# An antibody Fv against an Hpt domain-containing protein

The starting design was an antibody Fv that rested its heavy-chain loops on a largely helical surface of an Hpt domain-containing protein from Oscillospiraceae. All structures and binding effects here were computed, and would need experiments to confirm them.

Target sequence, possibly one domain of the protein: MKLEQAADSLKMDLKTTLSRFGGQEQLLMRFLTRLPGDPTFRQLEDAMAAKDWKMVEMSAHTLKGVAANLGLEELRFACDAVVVAVRQGRTEQLPQLMPAVREAFESACRIIGQLEG

Starting design: VH: EVQLVESGGGLVQPGGSLRLSCAASGFDFYDYSMNWVRQAPGKGLEWVANIMAPMNFIYYVDSVRGRFTISRDNAKNSLYLQMNSLRAEDTAVYYCARGYSKGLRIFGNALAYWGQGTLVTVSS VL: DIQMTQSPSTLSASVGDRVTITCRASQSISNRLAWYQQKPRKAPKLLIYKASSLQSGVPSRFSGSGSGTEFTLTISSLQPDDFATYYCQQGGSLPYTFGGGTKVEIK

Here is the predicted structure of the unmutated complex.
């Protein structure tokens, strides 16, 4: 799968996303291919299991930032909902919010895993 | 106020190791790319390495690749530089520096805040 | 790596003079250039980012210009506090690289 095809599958605004990488497709590809191995989603899940709300906020905010920089809007939106909920003290909502984060992350990783370098 | 405080410098023999630390305060540490920059006595500035937020992407100058390891602990607001196989030419003041921009900005991310530096001397 | 050639290496000037420092990149870096001021035994201080944007708290007598490969730092009226070494730094390619510095001495 070529970058343009993956961007379509990811629903990525490729032009805007590439501009963050100096217009360099190889650099964007390097960052995209690191997402599946990035520890942040696992750290978020571990923090949720431990009910460590500070770490939930930090990990979700970090993953939101990753998603924003890579143009992964569904993941960004899902992570933002988690961050907002923690900041508002609505931690009882977090178990209901996490499935959307997981689905968006796993879908992005699946598409990224089909990229040809 | 943004503060960066380096520590861990000292005198070490060639081939030895040191670990530098940078304690950060006054900002959301996890949102910013962090850098090490060094300055040999009487010489100019040399960028050494960075660890980019949010994905912890790491880049080293070639002269230290394989010998130095940059890392961060966002829970402790701390940046580290593990320096192994030290050489005389690694003698410098080492500065911790924060990028200007929040989030990932690989290009044009000027070094807005600097610590006071910590001296590393590599000598027999 | 992108080489940054900074000139002059040393500059003597009087208080009130207009001072110009030039930095040339070996490849285009667009506007991805920063200027720093460093006083003896002190950390560098950011003056200018994105070639021409003034950092907060920096006096307006400092200005930057240029794009591509050629960049200029100007001090419109030199003050005693401006006696320092100045460095440019490119951020257009990894590894980031600095110019060799310009020492500004008061005549």
């Amino acid at each position: 799968m070529k970058l343009e095809q993956a961007a379509d599958s990811l629903k990525m605004d490729l032009k805007t996303t590439l501009s963050r990488f100096g217009g360099q497709e190889q650099l964007l590809m390097r960052f995209l291919t690191r997402l599946p191995g990035d520890p942040t989603f696992r750290q978020l899940e571990d923090a949720m299991a431990a009910k460590d709300w500070k770490m939930v906020e930090m990990s979700a905010h970090t993953l939101k930032g990753v998603a924003a920089n890579l143009g992964l809007e569904e993941l960004r939106f899902a992570c933002d909902a988690v961050v907002v909920a923690v900041r508002q003290g609505r931690t009882e909502q977090l178990p209901q919010l996490m499935p959307a984060v997981r689905e968006a992350f796993e879908s992005a990783c699946r598409i990224i895993g089909q990229l040809e370098g | 106020e943004v503060q960066l405080v380096e520590s861990g410098g000292g005198l070490v023999q060639p081939g030895g190791s040191l670990r530098l630390s940078c304690a950060a305060s006054g900002f959301d540490f996890y949102d910013y790319s962090m850098n090490w920059v060094r300055q040999a006595p009487g010489k100019g500035l040399e960028w050494v390495a960075n660890i980019m937020a949010p994905m912890n992407f790491i880049y080293y100058v070639d002269s230290v690749r394989g010998r130095f390891t940059i890392s961060r602990d966002n829970a402790k607001n701390s940046l580290y530089l593990q320096m192994n196989s030290l050489r005389a030419e690694d003698t410098a003041v080492y500065y911790c520096a924060r990028g200007y921009s929040k989030g990932l900005r690989i290009f044009g991310n000027a070094l807005a805040y600097w610590g006071q530096g910590t001296l590393v001397t590599v000598s027999s | 790596d992108i080489q940054m050639t900074q000139s002059p290496s040393t500059l003597s000037a009087s208080v009130g003079d207009r001072v110009t420092i030039t930095c040339r990149a070996s490849q285009s870096i667009s506007n991805r250039l920063a200027w720093y001021q460093q006083k003896p035994r002190k950390a560098p201080k950011l003056l200018i980012y994105k070639a021409s944007s003034l950092q907060s708290g920096v006096p307006s007598r400092f200005s930057g210009s240029g794009s591509g490969t050629e960049f200029t730092l100007t001090i419109s009226s030199l003050q005693p506090d401006d006696f320092a070494t100045y460095y440019c730094q490119q951020g257009g390619s990894l590894p980031y690289t600095f110019g060799g510095g310009t020492k500004v001495e008061i005549k």

Binder residues carry H: or L: for the heavy or light chain, and target residues have no prefix. Numbering is sequential along each chain.

In CDR-H3, H:L104, H:I106 and H:F107 covered a hydrophobic patch formed by F21, L27 and F31. From CDR-H2, H:F57 also met F31, H:M55 lay among F31, R34, L35, V66 and L70, and H:P54 sat against G65 and V66. In CDR-H1, H:Y30 leaned on M58 and H61, while H:D31 hydrogen-bonded to H61.

## The heavy-chain loops around F21 and F31

The first variant combined F to M at position H:57 with I to M at position H:106, and was predicted to be a looser binder than the starting baseline. Both original side chains touched F31, and neither methionine could be placed reliably. Methionine is hydrophobic but flexible, so it may have matched this surface less well than a ring or a branched chain.

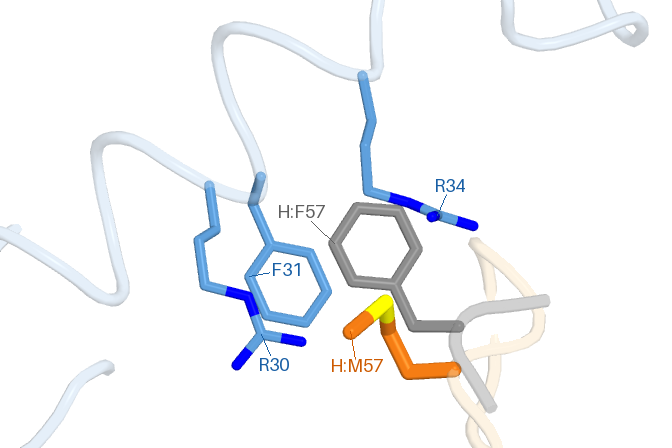
F to M at position H:57 beside R30, F31 and R34, with the old side chain gray, the new one orange and target residues blue. Throughout, dashed lines are the polar contacts of just the one model drawn; the discussion ignores those that don't recur across predictions.

Predicted affinity after F to E at position H:57, L to V at position H:104 and I to W at position H:106 turned out lower. All three original residues converged on F31, and the new arrangement was uncertain. A charge, a shorter branch or a bulky indole could each have disturbed that cluster.

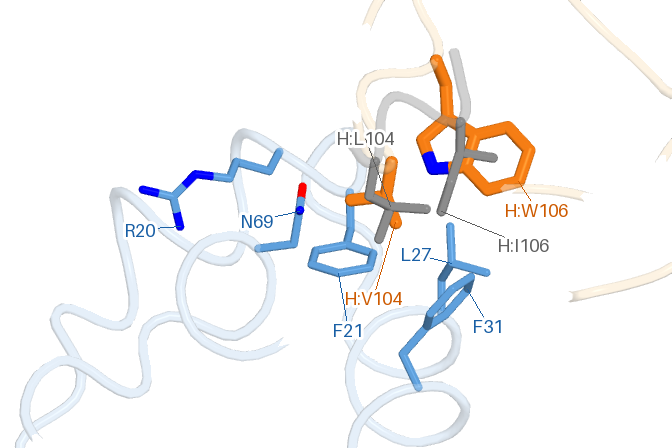
L to V at position H:104 and I to W at position H:106, near F21, L27, F31 and N69.

Take next Y to F at position H:30, L to I at position H:104 and R to Y at position L:32. Together they hurt modelled binding. H:Y30 had met M58 and H61, H:L104 had met F21, F31 and N69, and L:R32 had only grazed G22. The heavy-chain replacements were conservative, but without a dependable structure the cause stayed open.

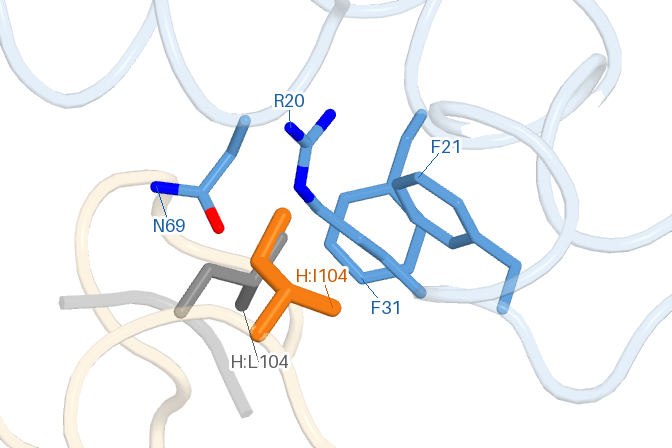
L to I at position H:104, with R20, F21, F31 and N69.

For P to D at position H:54, Y to N at position H:59 and L to V at position H:104, predicted binding was sharply down. H:Y59 had no lasting contact, and the variant's geometry was unresolved. Plausibly, aspartate was costly to bury where proline had met G65 and V66, or valine fell short of the aromatic patch.

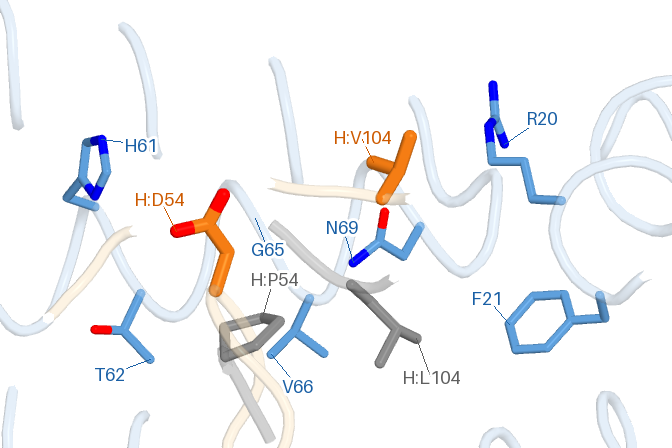
P to D at position H:54 and L to V at position H:104, near F21, G65, V66 and N69.

Against the baseline, D to R at position H:31, I to T at position H:106 and F to R at position H:107 gave far weaker computed binding. No trustworthy pose emerged. The replacements reversed the charge of H61's hydrogen-bond partner and made two residues facing F21 and L27 more polar, either of which might explain the loss.

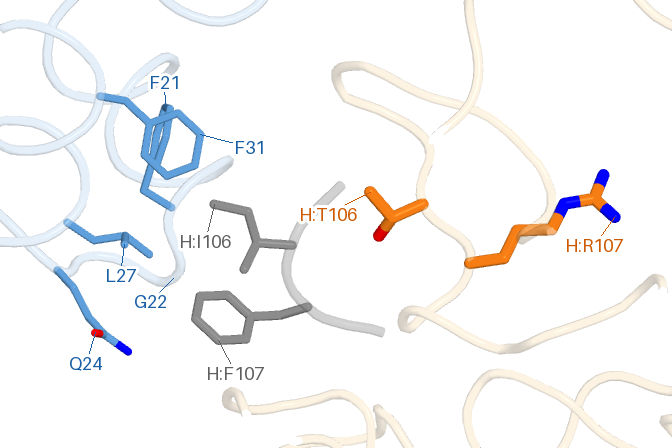
F to R at position H:107 and I to T at position H:106, overlaid on the baseline pose near F21, L27 and F31.

## In and around CDR-H2 and CDR-H3

The variant with A to S at position H:53, I to A at position H:58 and G to N at position H:99 was a looser binder in the prediction. None of the original residues touched the target consistently, and the new ones could not be located with confidence. Contacts did not explain this result, though altered loop shape might.

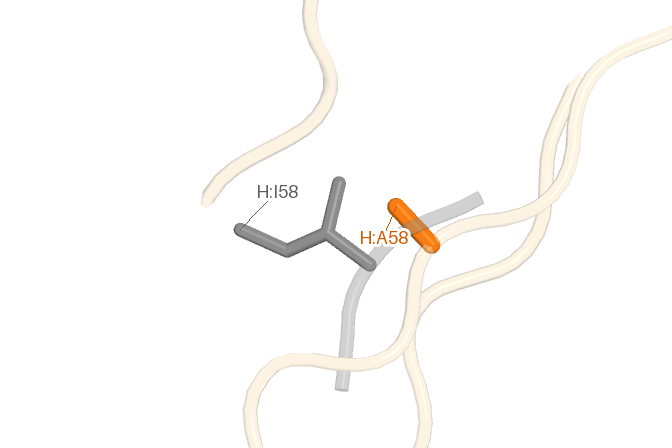
I to A at position H:58, with no target residue near enough to draw.

Computed affinity following F to Y at position H:57 and F to L at position H:107 turned out much higher, and this variant became the baseline. H:Y57 kept F31, extended to L27, R30 and R34, and hydrogen-bonded to R30, as its added hydroxyl would allow. H:L107 held F21 and L27 but released G22.

Elsewhere, H:M52 gained F31 and L:R32 bonded to the S19 backbone, while H:Y30 lost H61, H:M55 lost L70 and H:L104 lost F21. Tyrosine seemed suited to the border between the hydrophobic patch and the arginines, but neither replacement was tested alone.

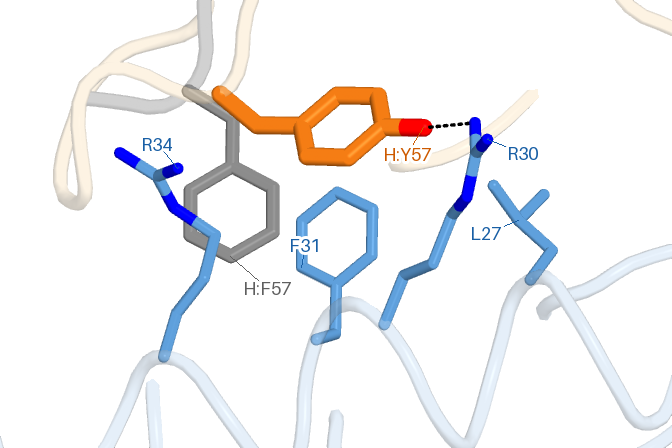
F to Y at position H:57, among L27, R30, F31 and R34.

## The light chain and the rim

Consider L to F at position H:107 with R to Y at position L:32. The pair badly hurt predicted binding. The restored phenylalanine met G22 and L27 but missed F21, and the tyrosine made no stable contact in place of the S19 bond. The pose also moved: H:Y30 regained H61 and H:L104 regained F21, but H:M52, H:P54 and H:M55 lost F31, T62 and L35, respectively. The cost may therefore have been spread across the interface.

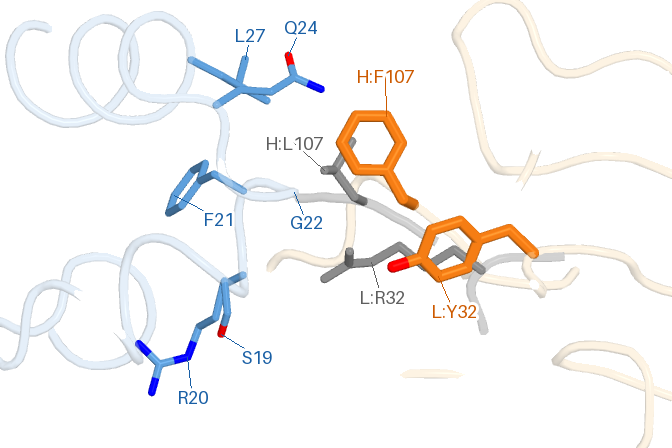
L to F at position H:107 and R to Y at position L:32, near S19, F21, G22 and L27.

With Y to L at position H:59, R to H at position L:32 and G to S at position L:92, modelled binding was far down. H:Y59 had only brushed R30, whereas L:R32 had bonded to S19 and the L:G92 backbone to Q24. The new contacts were uncertain, but histidine has less reach than arginine, and serine may have resisted a backbone shape open to glycine.

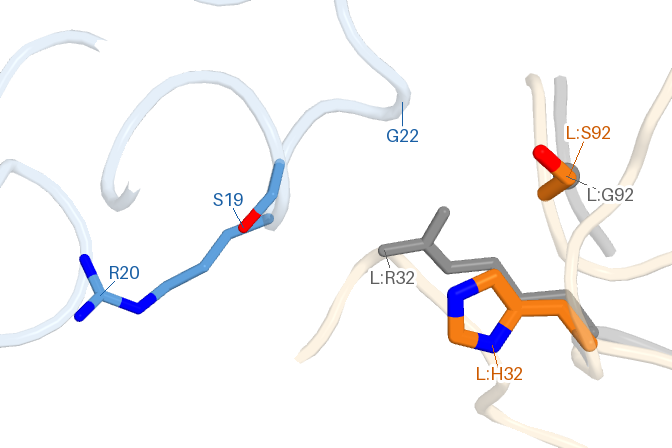
R to H at position L:32 and G to S at position L:92, overlaid on the baseline pose beside S19, R20 and G22.

Relative to the baseline, Y to E at position H:30, P to S at position H:54 and S to E at position L:93 made predicted binding much weaker. H:Y30 had rested on M58 and H:P54 on T62, while L:S93 skimmed Q24. The variant had no reliable placement, so the loss of nonpolar packing from the two rings was only a possible cause.

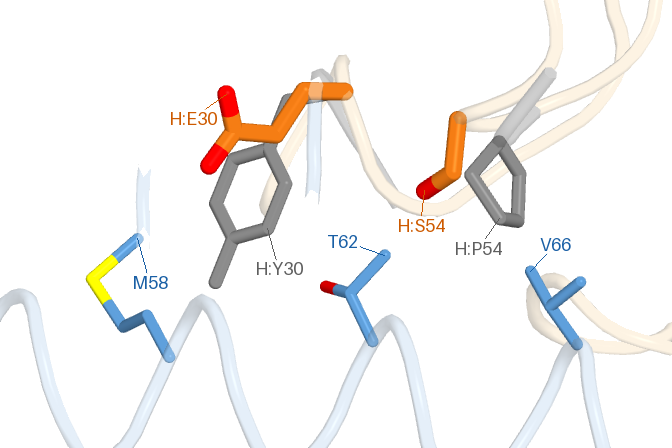
P to S at position H:54 and Y to E at position H:30, superposed on the baseline pose near M58, T62 and V66.

## The central patch and its polar borders

Pairing Y to V at position H:59 with I to N at position H:106 produced a binder expected to be far looser than the baseline. H:Y59 had been marginal, but H:I106 had spanned F21, L27 and F31. Although the pose was unsettled, an amide lacking polar partners there seemed the likelier liability.

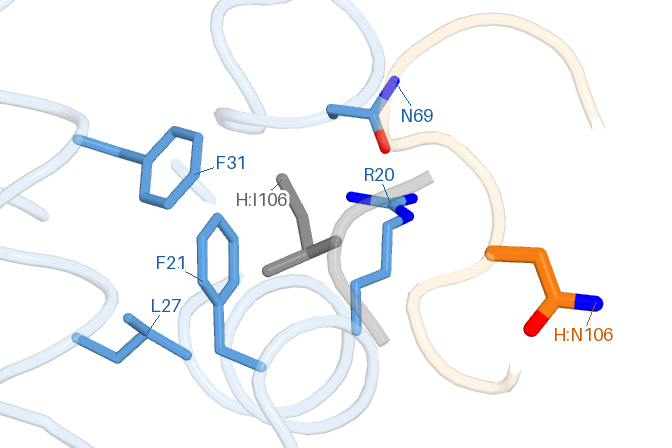
I to N at position H:106, laid onto the baseline pose among F21, L27, F31 and N69.

Modelled affinity after N to D at position H:56 and R to Y at position L:32 came out much lower. The H:N56 backbone had bonded to R34, and L:R32 to S19. Aspartate might look attractive near an arginine, but the existing bond did not use the side chain. No clear structure showed which replacement was responsible.

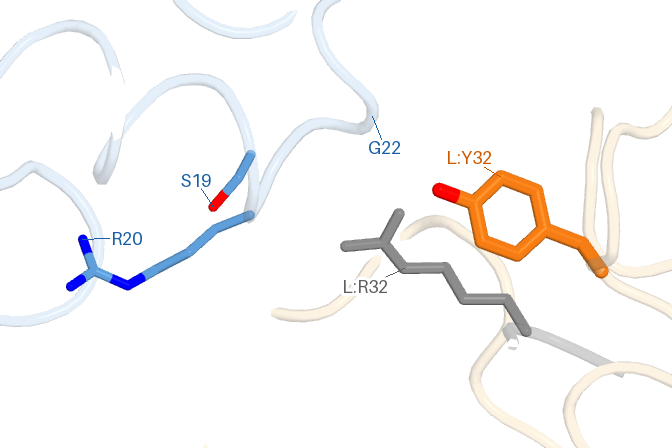
R to Y at position L:32, beside S19, R20 and G22.

Now take M to F at position H:55 and I to M at position H:106. They greatly hurt computed binding. H:M55 had nestled against R34, L35 and V66, with its backbone bonded to R34. The new geometry was doubtful, but a rigid ring may have crowded that site, or methionine may have fitted the F21 patch less well than isoleucine.

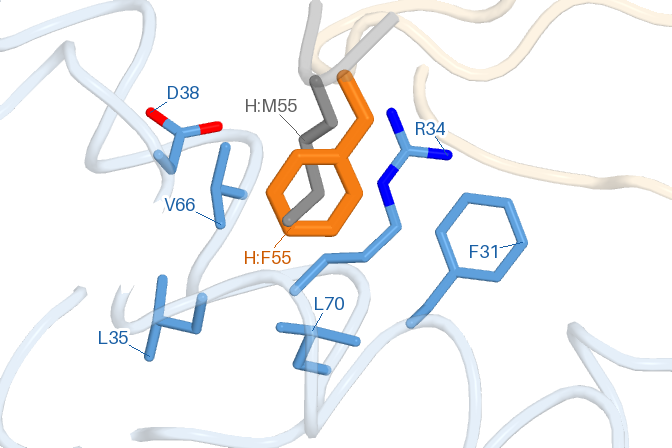
M to F at position H:55, near F31, R34, L35 and V66.

For Y to V at position H:57, R to K at position L:32 and S to L at position L:93, predicted binding was up, and all three were carried forward. H:V57 retained F31 and R34 but gave up L27 and R30, and L:K32 lost the S19 bond. L:L93 settled against G22 and Q24, where serine had scarcely reached Q24.

The backbones of H:I58 and L:L94 gained hydrogen bonds to R30 and Q24, respectively, while H:Y30 left M58 and H:N56 lost its bond to R34. The new packing and backbone bonds may have outweighed the losses, though no single replacement could be credited.

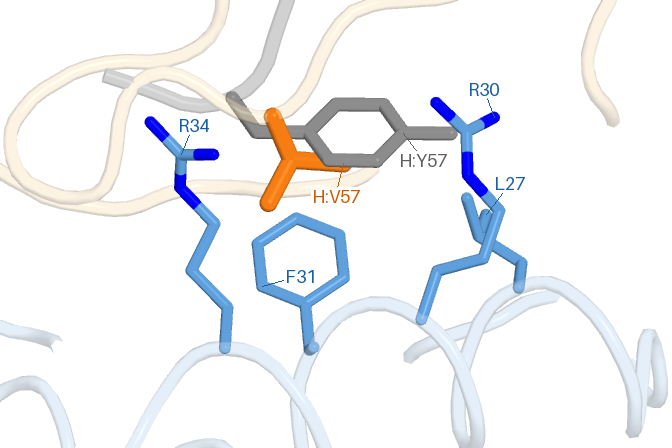
Y to V at position H:57, with L27, R30, F31 and R34.

## The whole interface

That last variant was the best overall, predicted to bind far better than the start, with moderate confidence in its modelled interface. It differed from the start by H:V57, H:L107, L:K32 and L:L93.

Final design: VH: EVQLVESGGGLVQPGGSLRLSCAASGFDFYDYSMNWVRQAPGKGLEWVANIMAPMNVIYYVDSVRGRFTISRDNAKNSLYLQMNSLRAEDTAVYYCARGYSKGLRILGNALAYWGQGTLVTVSS VL: DIQMTQSPSTLSASVGDRVTITCRASQSISNKLAWYQQKPRKAPKLLIYKASSLQSGVPSRFSGSGSGTEFTLTISSLQPDDFATYYCQQGGLLPYTFGGGTKVEIK

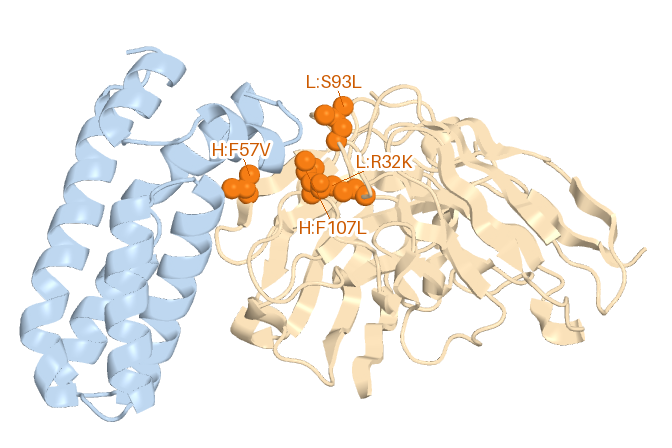
The final complex, with the target pale blue, the binder pale orange and side chains changed from the start as orange spheres.

The predictions favored medium-sized hydrophobic side chains over F21, L27 and F31: leucine at H:104 and H:107, and isoleucine at H:106. In CDR-H2 they favored methionines at H:52 and H:55, proline at H:54, and tyrosine or valine at H:57 against F31 and R34. H:Y59 and L:L94 added cover for L27, and leucine at L:93 extended the interface to G22 and Q24. The final hydrogen bonds, to Q24, R30, R34 and N69, all came from the binder's backbone.

The predictions disfavored variants that put polar or charged residues on the hydrophobic patch, larger rings at H:55 or H:106, or aromatic residues at L:32. Because every variant combined replacements, these preferences were inferred from combinations and remained untested position by position.